The target is a GSKIP domain-containing protein from Tricholomatineae fungi: MCSSDSPTHFFADELRRALAEQSFGLQTFHITTTENLHAKASATLLEGDEITISLTIRGYSVESNKPTVLSNLDDTVFESVENLLQSVSPKYEMKRHERWVRKLEGLLSVE

The starting binder is a 122-residue nanobody: QVQLVESGGGSVQPGGSLRLSCVVSGYGFRILRMGWFRQVPGKGLEWVSGIPTLWAIPYYADSVKGRFTISQDNAKNTVYLQMNSLKPEDTAMYYCAAEVYDYDTLRNKDYWGKGTQVTVSS

The site is a largely helical stretch of the target, from around E79 to L108. It offers polar Q86 and S87, charged E93, R96 and K103, and a mostly hydrophobic patch formed by W100, V101, L104 and L108. The binder meets it with its three CDR loops and part of its framework. Numbering is sequential along each chain and follows no antibody scheme.

All structures here are computed, so every effect on binding is a prediction, not a measurement. Each mutant is built on and compared with the baseline, the best design so far.

## Mutant 1: Y103D

The binder's Y103, in CDR3, rests against target E79. What is the binding outcome of Y103D?

No meaningful shift is predicted, and the baseline stays. The aspartate finds no lasting partner, which suggests that the tyrosine's contact contributes little.

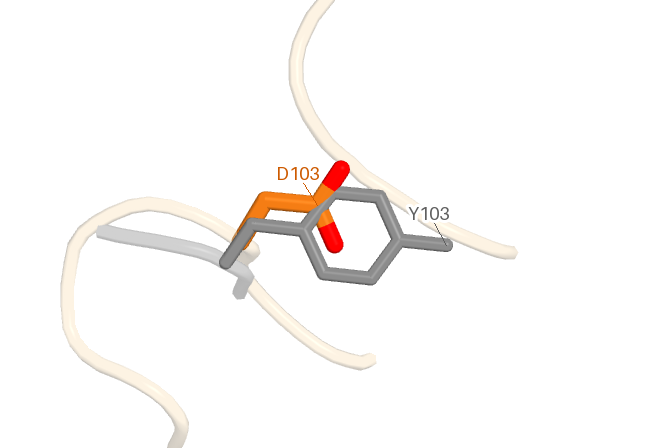
Y103D, with the old binder laid onto the new pose, shows the old side chain in gray and the new in orange, with no target residue (blue in these close-ups) near enough to draw. Here and below, any dashes link polar atoms that lie close in one sampled model; the text goes by what most predictions agree on, which may be fewer bonds.

## Mutant 2: G50R and Y101N

Binder G50 in CDR2 grazes target H97, and binder Y101 in CDR3 lies against target S80. How do G50R and Y101N affect affinity?

Predicted affinity falls sharply, and the mutant has no reliable placement on the target. Arginine may be too large for a space that glycine occupied, but the two swaps cannot be judged separately.

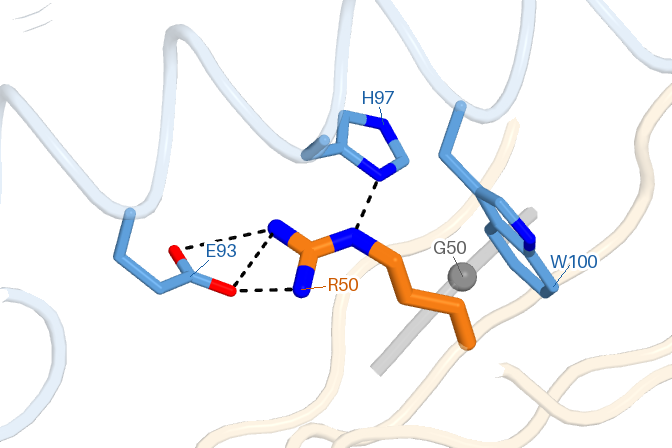
G50R is shown with target E93, H97 and W100.

## Mutant 3: Y101N and D110P

Besides Y101's contact with target S80, CDR3 supplies D110, which hydrogen-bonds to target W100, forms a salt bridge with K103 and touches L104. Is the Y101N, D110P mutant at least as good as the baseline?

No, it is predicted to fall short, and its binding position is uncertain. Proline cannot make aspartate's polar bonds and restricts the backbone, though Y101N may share the cost.

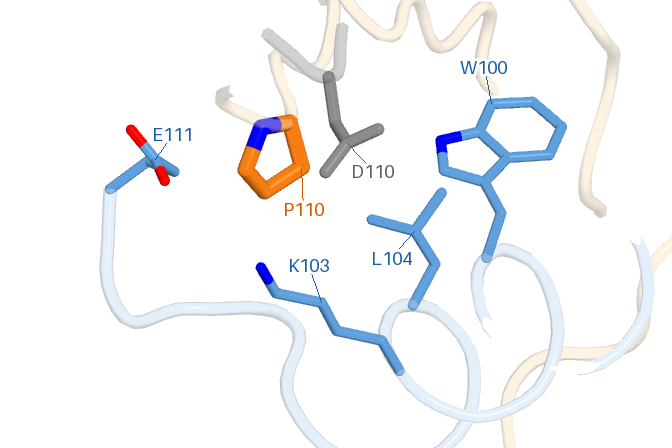
D110P is shown with target W100, K103, L104 and E111.

## Mutant 4: V100L

The binder's V100, in CDR3, has no persistent contact with the target. Does binding go up, down or stay flat after V100L?

It is predicted to stay flat, so valine remains. Leucine makes no lasting contact either, and its slightly greater bulk probably has nothing to act on.

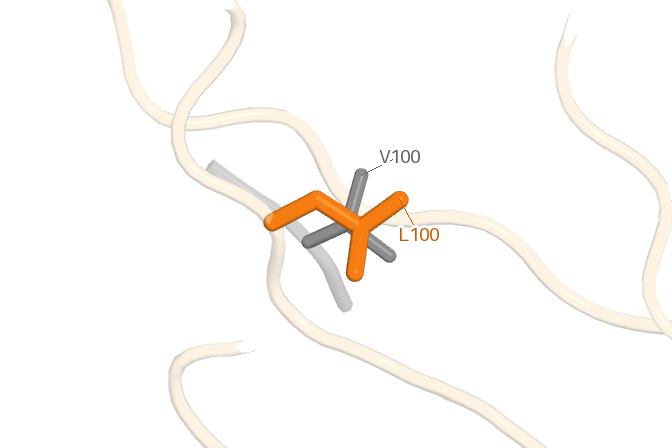
V100L is shown with no target residue close enough to draw.

## Mutant 5: R30Y, R33L and D110E

In CDR1, R30 forms a salt bridge with target E79, while R33 forms one with E93 and lies against R96 and W100. Binder D110 bonds to target W100 and K103. Do R30Y, R33L and D110E leave binding intact?

No, predicted binding is badly impaired, with no dependable pose. Losing the arginines removes charge pairing with the target's glutamates, and the longer E110 may misplace its carboxylate. Any of these could contribute.

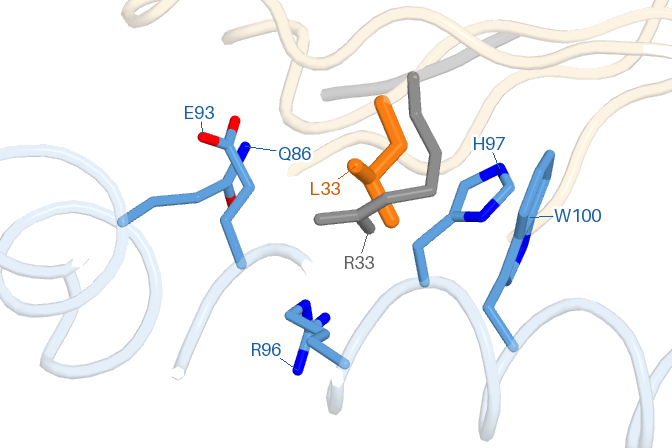
R33L is shown with target Q86, E93, R96, H97 and W100.

## Mutant 6: E99R and D110F

Binder E99, in CDR3, pairs with target R96 and touches W100, while binder D110 pairs with target K103. Does the E99R, D110F mutant hold on more tightly?

Seemingly not: its predicted grip is far looser, and no clear pose emerges. Together the swaps remove negative charge facing a positive part of the target and add an arginine near R96, a likely mismatch.

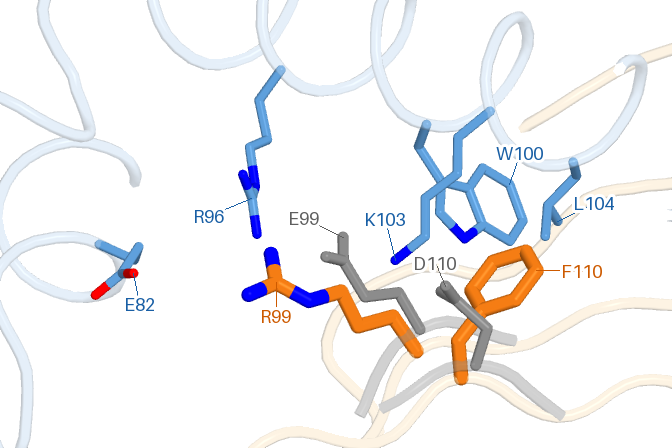
D110F and E99R, laid onto the earlier design's pose, are shown with target E82, R96, W100, K103 and L104.

## Mutant 7: Y59W, A97Y and A98F

Binder Y59 in CDR2 leans on target H97. At the base of CDR3, A97 sits against target W100 and A98 brushes it. What is the outcome of Y59W, A97Y and A98F?

A large reduction is predicted, without a trustworthy placement. All three side chains grow, so crowding at the interface or within the nanobody is plausible.

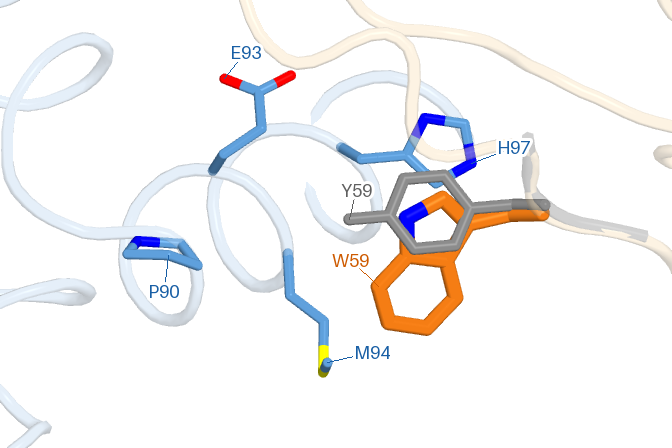
Y59W, laid onto the earlier design's pose, is shown with target P90, E93, M94 and H97.

## Mutant 8: W55T, A97Y and N108S

Binder W55 in CDR2 hydrogen-bonds to the backbone of target Q86 and covers Q86, S87 and E93. Binder A97 touches target W100, and N108 in CDR3 skims E82 and R96. What do W55T, A97Y and N108S do to affinity?

Computed affinity decreases, and the pose is uncertain. Threonine cannot cover what tryptophan did, and tyrosine may crowd target W100, but no swap is isolated.

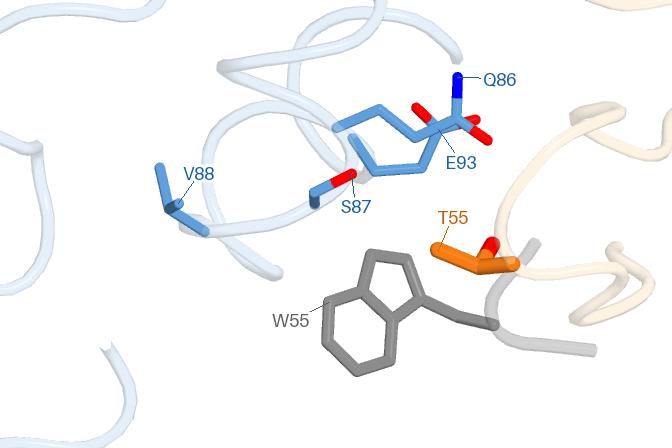
W55T is shown with target Q86, S87, V88 and E93.

## Mutant 9: R33F

Binder R33 pairs with target E93 and lies against W100, but it also sits close to the like charge of R96. Does R33F at least match the baseline?

No, it is predicted to fall far short, with no settled pose. This lone swap shows that the position matters. Arginine's salt bridge and long, flexible chain probably outweigh any repulsion from R96, and an aromatic ring replaces neither.

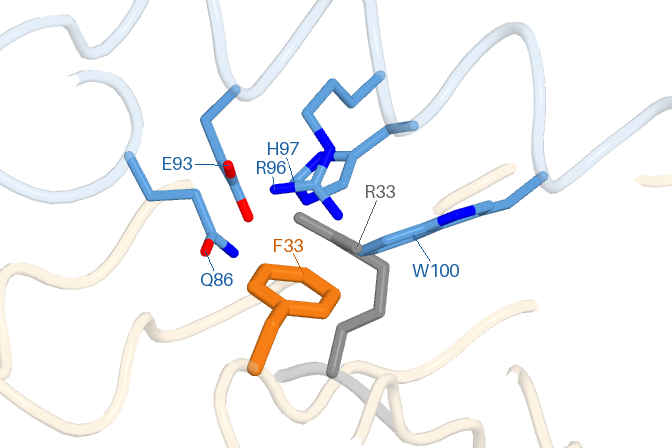
R33F is shown with target Q86, E93, R96, H97 and W100.

## Mutant 10: L54T

Binder L54, in CDR2, rests on target Q86 and S87. Is binding up, down or flat after L54T?

Up, by prediction, and this mutant becomes the baseline. Threonine still touches Q86 and now hydrogen-bonds to it. This polar part of the target seems better served by a polar side chain than by leucine.

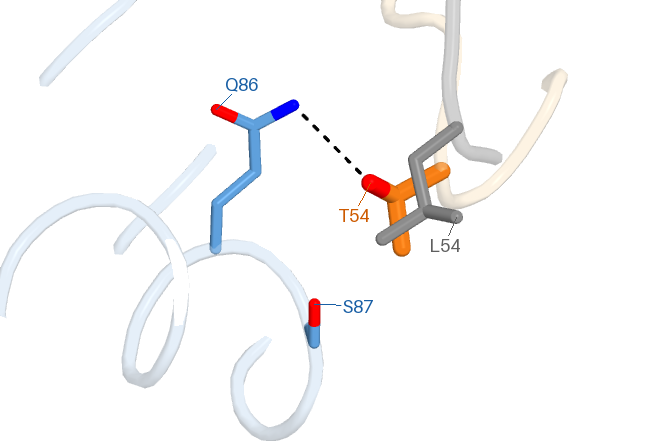
L54T is shown with target Q86 and S87.

## Mutant 11: E99A

Binder E99 forms a salt bridge with target R96 and touches W100. Does E99A leave binding intact?

No, it impairs predicted binding, so the baseline keeps E99. Alanine still meets W100 but cannot pair with R96, which likely explains the loss in this setting.

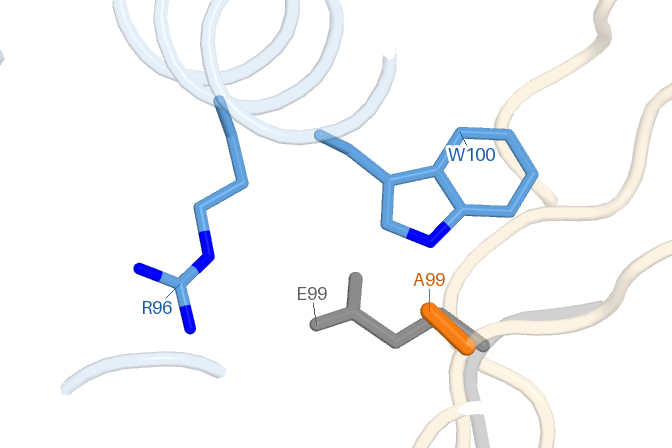
E99A is shown with target R96 and W100.

## Mutant 12: W55D and Y59Q

Binder W55 now spreads over target S87 through P90 and E93, still bonding to the Q86 backbone. Binder Y59 rests on target H97. Do W55D and Y59Q tighten the hold?

Seemingly not: the modelled grip loosens greatly, and no reliable pose remains. Both aromatic surfaces disappear and a negative charge arrives near E93, so several causes are possible.

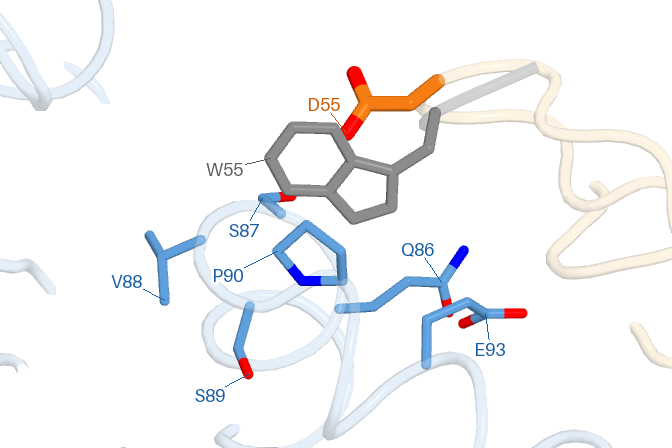
W55D, laid onto the earlier design's pose, is shown with target Q86, S87, V88, S89, P90 and E93.

## Mutant 13: M34F and A97L

Binder M34 in CDR1 only grazes target W100, while binder A97 sits against it. What is the outcome of M34F with A97L?

No meaningful shift is predicted, and neither swap is kept. F34 remains marginal, while L97 reaches target L104 as well as W100. In the framework, W112 trades target L104 for L108, and F37 loses E105. The gains and losses may simply cancel.

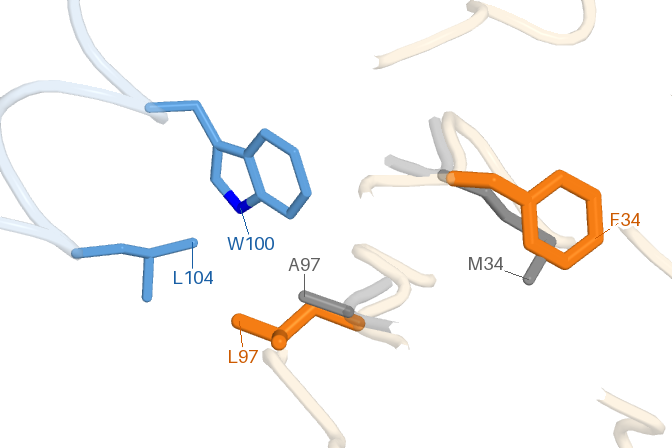
A97L and M34F are shown with target W100 and L104.

## Mutant 14: R33Y, E99D and D110H

Binder R33, E99 and D110 form salt bridges with target E93, R96 and K103 respectively, and all contact target W100. How do R33Y, E99D and D110H affect affinity?

Predicted affinity drops steeply, and the placement is unreliable. Losing R33 could be enough, given R33F, though the shorter acid at 99 and the lost negative charge at 110 may add to it.

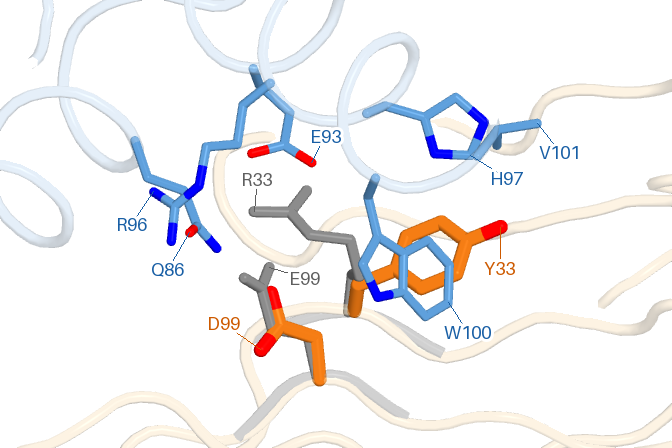
R33Y and E99D, laid onto the earlier design's pose, are shown with target Q86, E93, R96, H97, W100 and V101.

## Mutant 15: P52S, T54K and E99A

In CDR2, P52 touches target E93 and T54 hydrogen-bonds to target Q86. Binder E99 pairs with target R96. Is the P52S, T54K, E99A mutant at least as good as the baseline?

Yes, it is predicted to surpass it, and all three swaps carry forward. S52 stays against E93, K54 lies on S87, and A99 touches W100 without a salt bridge. Binder R33 gains target H97, while F37 loses W100.

Since E99A alone was unfavorable, the CDR2 swaps apparently offset or alter its effect. The contacts do not explain how, and neither swap can take sole credit.

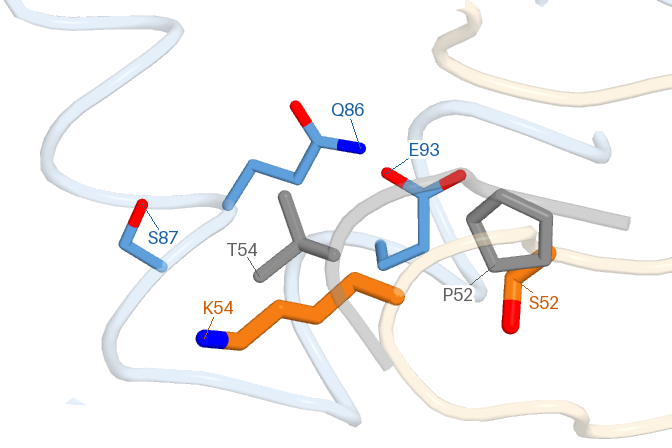
T54K and P52S are shown with target Q86, S87 and E93.

## Mutant 16: T53V and L106R

Neither binder T53 in CDR2 nor L106 in CDR3 keeps a contact with the target. Is binding up, down or flat after T53V and L106R?

Up in the prediction, and both swaps are kept. V53 still has no partner, but R106 reaches target E79, and binder W112 gains target L108. A positive charge beside a glutamate plausibly helps, although no salt bridge is seen and V53 could act indirectly.

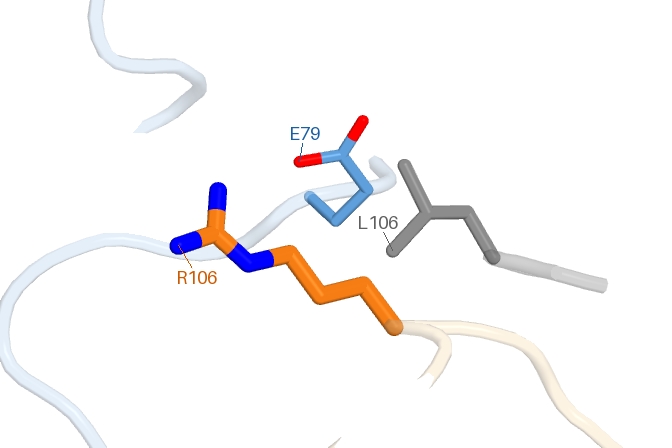
L106R is shown with target E79.

## What this target wants

The best design overall carries P52S, T53V, L54K, E99A and L106R: QVQLVESGGGSVQPGGSLRLSCVVSGYGFRILRMGWFRQVPGKGLEWVSGISVKWAIPYYADSVKGRFTISQDNAKNTVYLQMNSLKPEDTAMYYCAAAVYDYDTRRNKDYWGKGTQVTVSS

It is predicted to bind far better than the start, with moderate confidence in the interface. Here binder R30 and K54 form salt bridges with target D74, and K54 also hydrogen-bonds to the backbone of target N72.

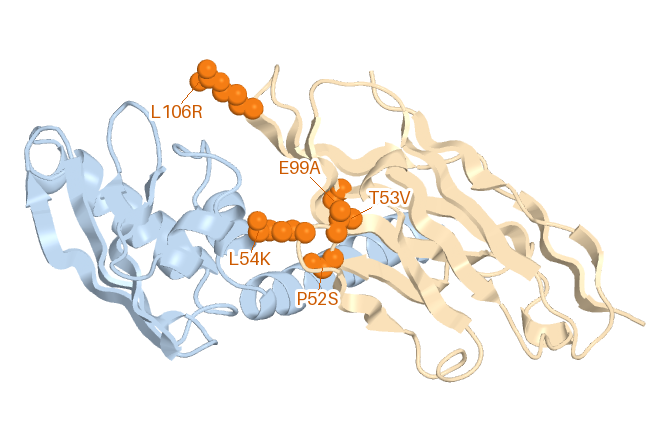
The whole final complex shows the target in pale blue, the binder in pale orange and the side chains that differ from the start as orange spheres.

The predictions favor keeping arginine at binder position 33, paired with target E93. They also favor W55 across target Q86 to P90, Y59 against H97, and D110 between W100 and K103, although these were only changed alongside other residues. Framework F37, L45, W47 and W112, never swapped, supply hydrophobic cover from target H97 to L108.

Position 54 does better with a polar side chain, and the favored design places positive charges at 30, 54 and 106 toward the target's acidic D74 and E79. Glutamate at 99 is preferable to alanine unless the CDR2 changes accompany the swap. Binder positions 100 and 103 seem tolerant.

The predictions argue against replacing R33 with an aromatic or hydrophobic residue, stripping the aromatic side chains from CDR2, or removing the acids at 99 and 110 together. Large additions near target H97 and W100 also call for caution: leucine at 97 is tolerated, but mutants with tyrosine there or arginine at 50 fare worse.